Client: What surface does this nanobody cover on its target, bacterial coenzyme PQQ synthesis protein D?

The target sequence is MPIRKQGIFVQDIGRETLLYSARERVFHVLNATAKFIWELCDGEHSIEDIEQAVRDNFSMTREYDIAGDVQRTLKFFISKGLLEN

The starting nanobody is QVQLQESGGGLVQAGSSLRLACAATGSSLSVNFMGWYRQAPGKQRGMVAIISINGSTIYADSVKGRFTISRDNAKNTVYLQMNSLKPEDTATYYCHAAGLEYDGGGRTQVEYWGQGTQVTVSS

The predicted pose of the binder on its target:
Amino acid sequence: MPIRKQGIFVQDIGRETLLYSARERVFHVLNATAKFIWELCDGEHSIEDIEQAVRDNFSMTREYDIAGDVQRTLKFFISKGLLEN
Amino acid sequence: QVQLQESGGGLVQAGSSLRLACAATGSSLSVNFMGWYRQAPGKQRGMVAIISINGSTIYADSVKGRFTISRDNAKNTVYLQMNSLKPEDTATYYCHAAGLEYDGGGRTQVEYWGQGTQVTVSS
């Protein structure tokens, strides 16, 4: 179950969301789907729970691989050191 | 260019309070986060407290409940109120600012550091 690291600021900038890691002093920009996934990285949702939540909240726009998009987004968070593990 | 000017450091006894200030001057329009880092001799520089432009804050665990960061957006100034100071708080305190700048079509991450102000807490 993915868990956000502490010390990450979240700030909305128009339609996008800015993550700021105070430890690394680095910015990351998230679109709406990635922000939604980020908020579910609370240690209480499995990857499957996150996939279902995305499917339930973004279904009108989707002919593409939601599971793949969630996996890519979580890999992005991991690669940037934004998740606990 | 943005310049950061710290003030308020000094030598105090344990249990005392100090208030640091950091004024930002120059082209500081894209500064989203300001705060304080500190470095003691032989240690790496570490985060103390950070405040966003919208007032959200993060503190190092070692200072929670004793230090308070605040921001005056009209003056582009950030304050660190340091209460119940301990000898372990002895360090050079550096003001830090970070943001995104827009230069005709791109976003560039920027950061700025102050010169540092010494805080020494005697037992």

Consultant: It covers a face of beta strands and adjoining loops, where aromatic and aliphatic side chains are flanked by charged ones. All structures and outcomes here are computed, not measured. Numbering runs sequentially along each chain, without an antibody scheme.

The binder's F33 rests against the target's F9, Y20 and F27, while its R107 and E111 form salt bridges with target E16 and R25, respectively. Each candidate mutates the best nanobody so far, the parent, and is compared with it.

Client: What does F33L/S56Y do?

Consultant: F33, in CDR1, meets those target aromatics, and S56, in CDR2, touches target F9. The pair is predicted to weaken binding. No reliable pose emerges, so lost aromatic packing and crowding by tyrosine are only possibilities.

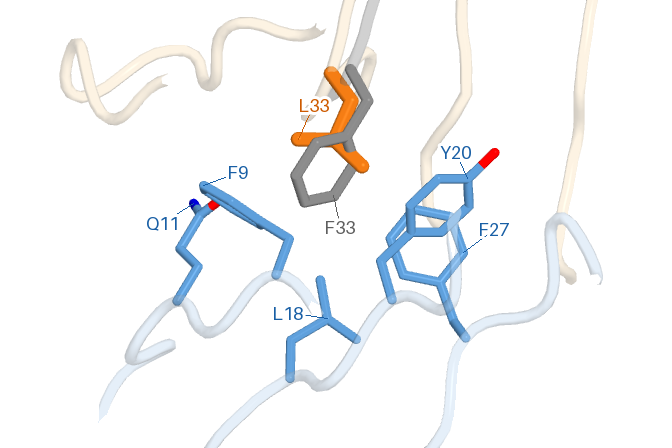
F33L near target F9, Y20 and F27, with the old side chain gray, the new one orange and target residues blue. In every panel, a dashed line is a polar contact in that particular model; the text counts only contacts that most of the models share.

Client: How about G99F/R107N, in CDR3?

Consultant: G99 grazes target F27, while R107 pairs with target E16 and lies against V29. The result is a large predicted loss, with no dependable pose. Asparagine cannot keep the salt bridge, and phenylalanine may not fit where glycine sits.

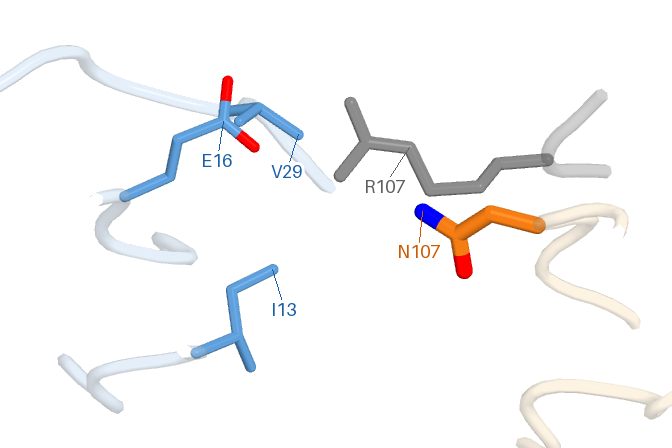
R107N overlaid on the parent's pose, near target I13, E16 and V29.

Client: And S56R/R107S?

Consultant: S56 contacts target F9, and R107 reaches target E16 and V29. This candidate underperforms badly in silico and cannot be placed confidently. Both candidates lacking R107 suggest that its charge pairing matters, but neither isolates it.

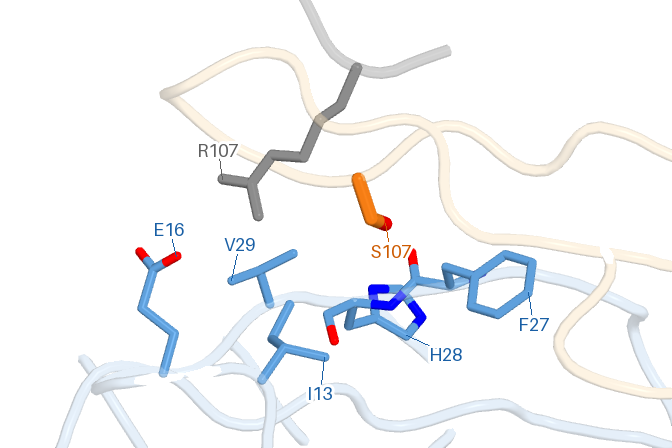
R107S superimposed on the parent's pose, beside target E16, F27 and V29.

Client: What happens with N32L/E101R?

Consultant: N32, in CDR1, only brushes target Q11, and E101, in CDR3, has no lasting target contact. This is a predicted gain, and it becomes the parent. L32 now meets target F27, while R101 makes no steady contact. Binder Q109 picks up target V26 but loses a hydrogen bond to the backbone of R25. Leucine plausibly extends the hydrophobic patch, though the charge reversal could also contribute.

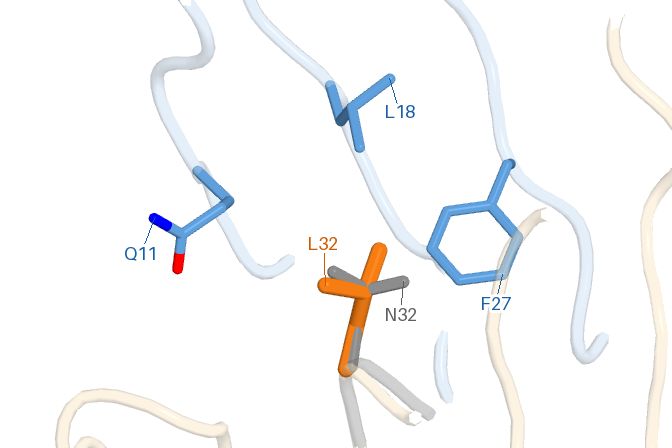
N32L with target Q11, L18 and F27.

Client: What about L32P/F33W?

Consultant: L32 leans on target F27, and F33 on target F9, Y20 and F27. Together the mutations are predicted to weaken binding greatly. P32 touches target I13 instead, and W33 keeps the aromatic partners while adding Q11, I13 and L18. Broader contact does not explain the result; proline may distort CDR1, or tryptophan may fit awkwardly.

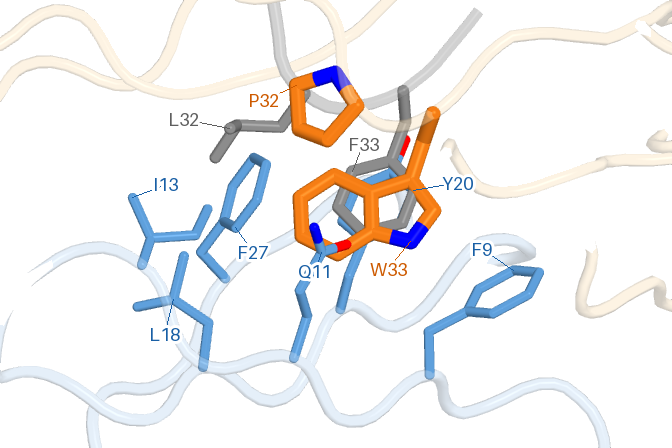
L32P/F33W among target F9, Q11, I13, L18, Y20 and F27.

Client: How does F33H/S52T fare?

Consultant: F33 occupies the target's aromatic cluster, and S52, in CDR2, touches F9 in that cluster. The predicted loss is large, and the pose is uncertain. Histidine may be too polar for this patch, but threonine's share is unknown.

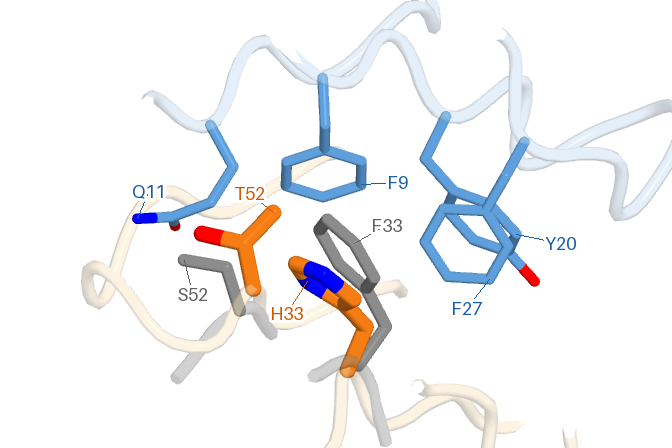
F33H/S52T overlaid on the parent's pose, with target F9, Q11, Y20 and F27.

Client: And I58Y/L100V?

Consultant: I58, in CDR2, lies against target G7 and F9; L100, in CDR3, against target L18 and F27. The candidate outperforms the parent in silico, and both mutations carry forward. Y58 keeps isoleucine's partners, reaches target Q6 and hydrogen bonds to R23, while V100 keeps leucine's partners. Nearby, binder L32 gains target Q11 and I13, and F33 gains Q11, though S52 eases away from F9. Tyrosine probably suits this edge by offering both a ring and a hydroxyl, but its effect is not separated from valine's.

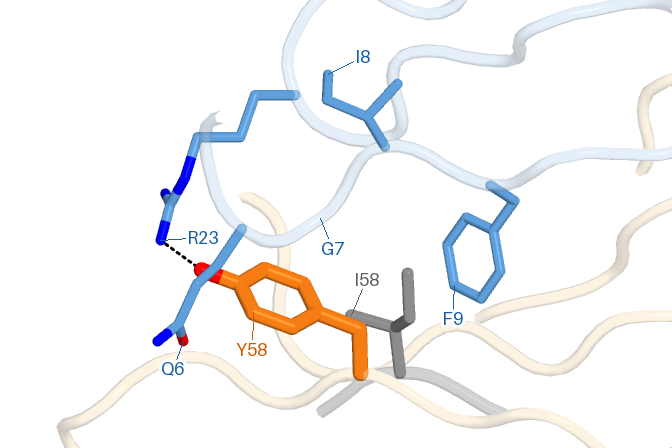
I58Y beside target Q6, G7, F9 and R23.

Client: What does F33W do alone?

Consultant: F33 now contacts target F9, Q11, Y20 and F27. Tryptophan is predicted to weaken binding sharply. It touches the same residues, but binder L32 loses target Q11 and F27, suggesting that the larger ring displaces its neighbor.

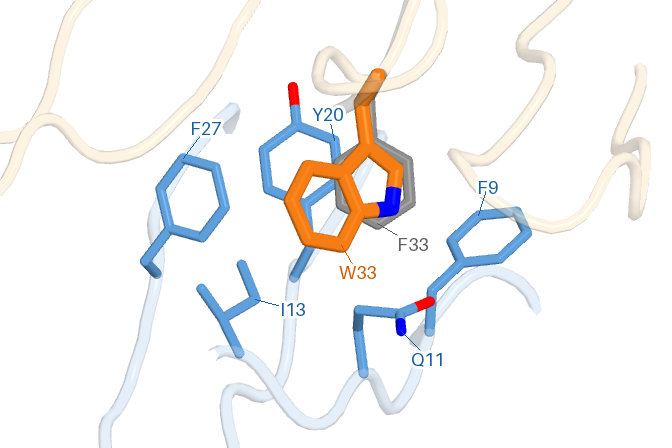
F33W amid target F9, Q11, Y20 and F27.

Client: What about S56P?

Consultant: S56 sits against target F9. Predicted binding is essentially unchanged, so the parent stays. P56 still touches F9, and binder N54 gains a hydrogen bond to target Q11. The loop appears to tolerate proline without benefiting.

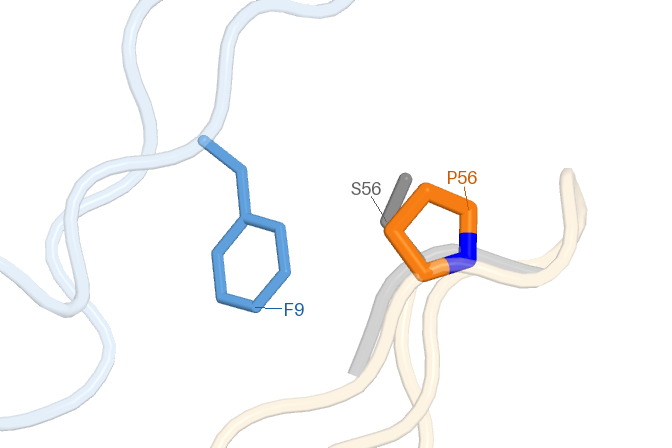
S56P next to target F9.

Client: And Y102F/E111N, in CDR3?

Consultant: Y102 contacts target I13 and E16, hydrogen bonding to the latter, and E111 pairs with target R25. The combination gives a predicted loss. F102 retains only I13, and N111 scarcely reaches R25. Either missing polar interaction could be responsible.

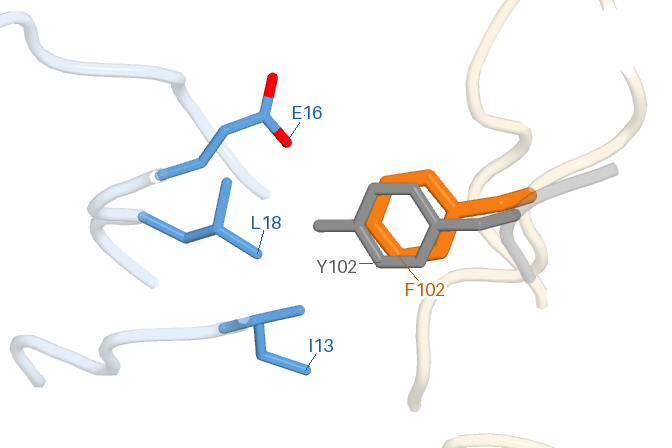
Y102F near target I13, E16 and L18.

Client: How does L32K compare?

Consultant: L32 touches target Q11, I13 and F27. Lysine underperforms in silico. It keeps Q11 and I13 but lets go of F27, and CDR3 contacts shift, with binder A98 losing target F27 and V100 trading L18 for I13. A charged tip probably suits this hydrophobic patch less well.

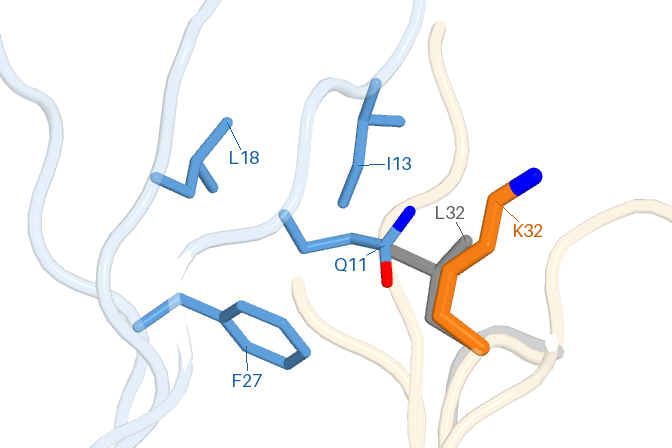
L32K with target Q11, I13, L18 and F27.

Client: What comes of F33V/Q109V?

Consultant: F33 spans target F9, Q11, Y20 and F27. Q109, in CDR3, lies against target F27 and hydrogen bonds to its backbone. A large predicted loss follows. V33 reaches only Y20, and V109 touches F27 without the hydrogen bond. Reduced packing and the missing bond may both count.

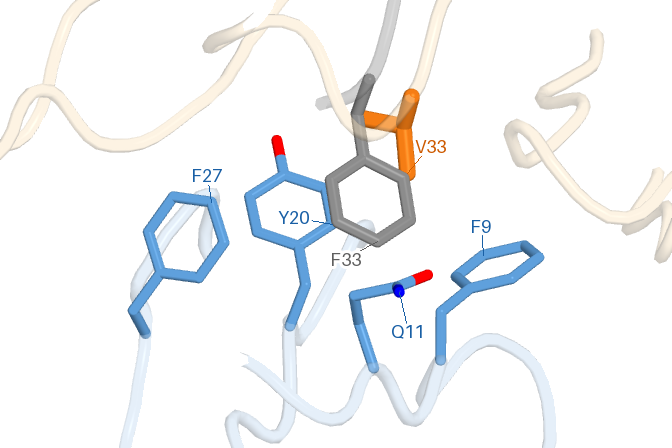
F33V facing target F9, Q11, Y20 and F27.

Client: And E111N by itself?

Consultant: E111 makes the salt bridge to target R25. The candidate is about level in silico and is not kept. N111 hardly touches R25, so that bridge seems dispensable. This points to Y102F, alone or in combination, as the source of the predicted loss with Y102F/E111N.

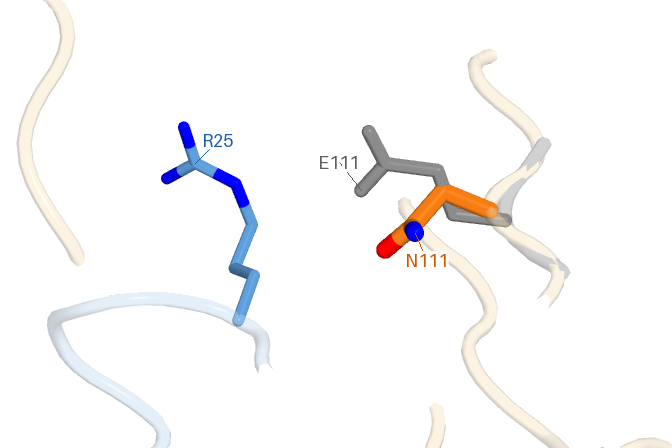
E111N beside target R25.

Client: What does S52R do?

Consultant: In this parent, S52 only skims target F9. Arginine is predicted to weaken binding severely, and no trustworthy pose results. A long, charged side chain may simply lack room here; light contact need not mean free space.

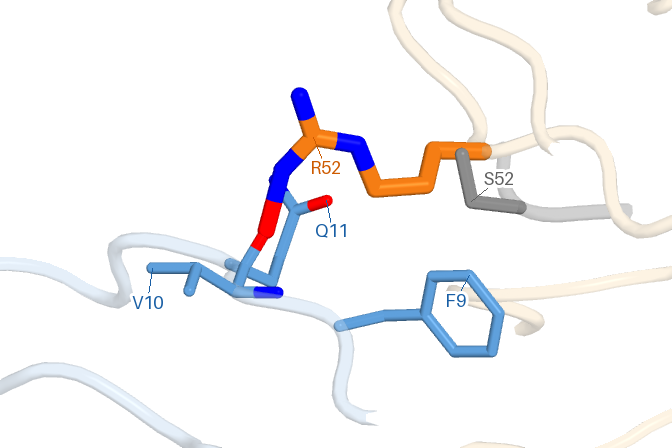
S52R near target F9, V10 and Q11.

Client: How about F33V alone?

Consultant: F33 bridges target F9, Q11, Y20 and F27. Valine underperforms by a wide margin in silico. Its contacts cannot be assigned reliably, but the mutation is costly even without Q109V, probably because a short, branched side chain cannot span the cluster.

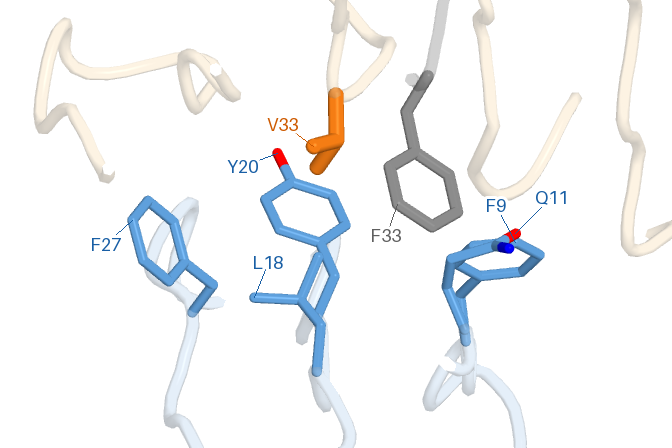
F33V with target F9, Q11, L18, Y20 and F27.

Client: And Y58V/G99D?

Consultant: Y58 covers target Q6, G7 and F9 and hydrogen bonds to R23, while G99 lightly touches target F27. This brings a large predicted loss and an unresolved pose. Valine lacks tyrosine's reach and hydroxyl, and aspartate may crowd a charge against F27. Both candidates replacing G99 fare poorly, but each carries another mutation.

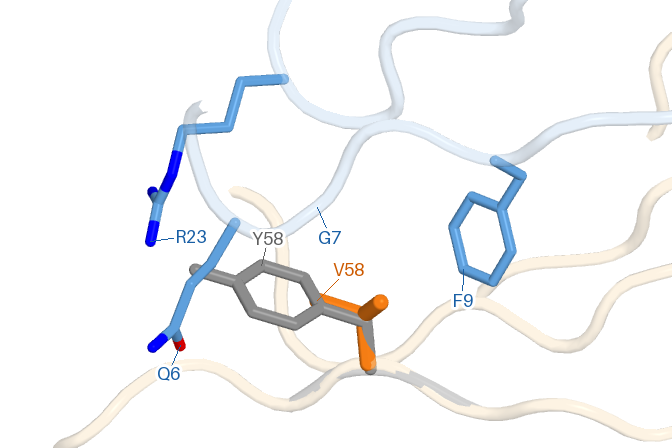
Y58V laid over the parent's pose, with target Q6, G7, F9 and R23.

Client: What happens with I50V?

Consultant: I50, in CDR2, contacts target F9 and A22. Valine is predicted to strengthen binding, and this candidate becomes the parent. V50 keeps both partners, and binder S52 regains its contact with F9. Removing a methyl group may let CDR2 settle more comfortably against that ring.

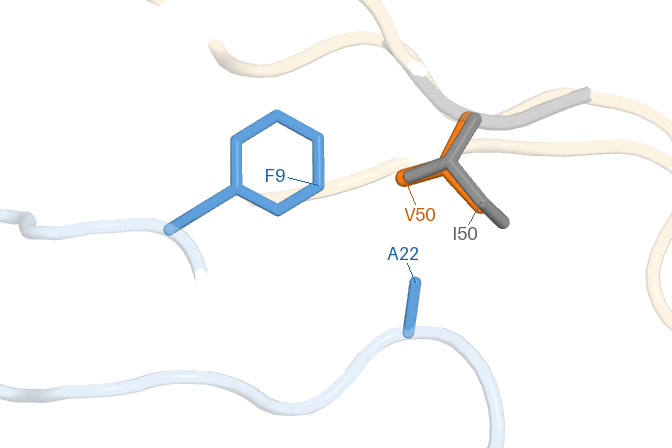
I50V beside target F9 and A22.

Client: And L32W?

Consultant: L32 rests on target Q11, I13 and F27. The mutation produces a predicted loss. W32 has no persistent target contact, although binder I53 gains target Q11. The bulky ring probably cannot use the space that leucine fills.

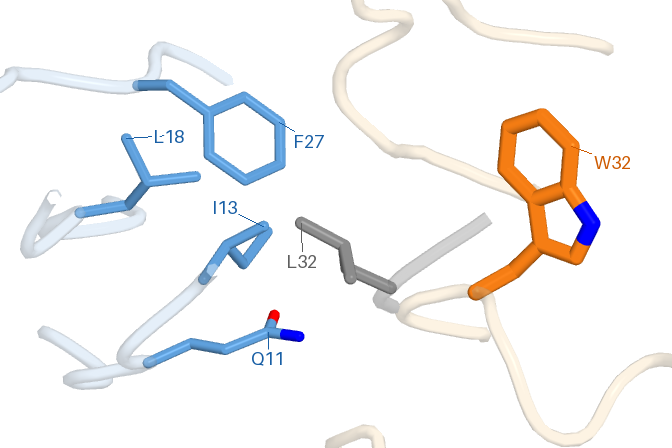
L32W near target Q11, I13, L18 and F27.

Client: Which design is best overall?

Consultant: The one carrying N32L/I50V/I58Y/L100V/E101R. It far outperforms the starting nanobody in silico, and its interface is predicted with confidence.

Its sequence is QVQLQESGGGLVQAGSSLRLACAATGSSLSVLFMGWYRQAPGKQRGMVAVISINGSTYYADSVKGRFTISRDNAKNTVYLQMNSLKPEDTATYYCHAAGVRYDGGGRTQVEYWGQGTQVTVSS

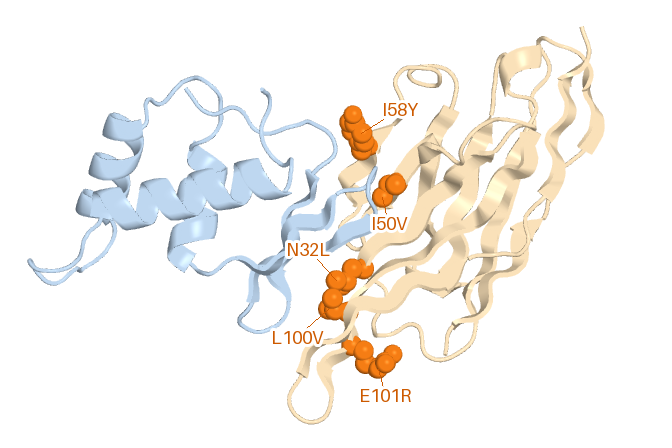
The whole final complex, with the target pale blue, the binder pale orange and side chains that differ from the start as orange spheres.

Client: So what does this target want from a binder?

Consultant: The predictions favor closely sized hydrophobic side chains over the target's F9, Y20 and F27. The clearest preference is phenylalanine at binder position 33, where tryptophan and valine each bring a large predicted loss. Leucine is favored over lysine or tryptophan at 32, and valine over isoleucine at 50. Binder A98 and V100 complete the cover over target L18, Y20 and F27.

Around that center, the favored design has polar partners: Y58 for target R23, Y102 and R107 for target E16, and Q109 for the backbone of target F27. Their support comes from paired mutations, so each is less certain. By contrast, the binder's E111 salt bridge appears optional, and position 56 accepts proline.

The predictions argue against resizing F33, putting arginine at 52 and, more tentatively, replacing G99 with a bulky or charged residue. On this surface, modelled binding seems to depend more on how well a side chain fits than on how many residues it touches.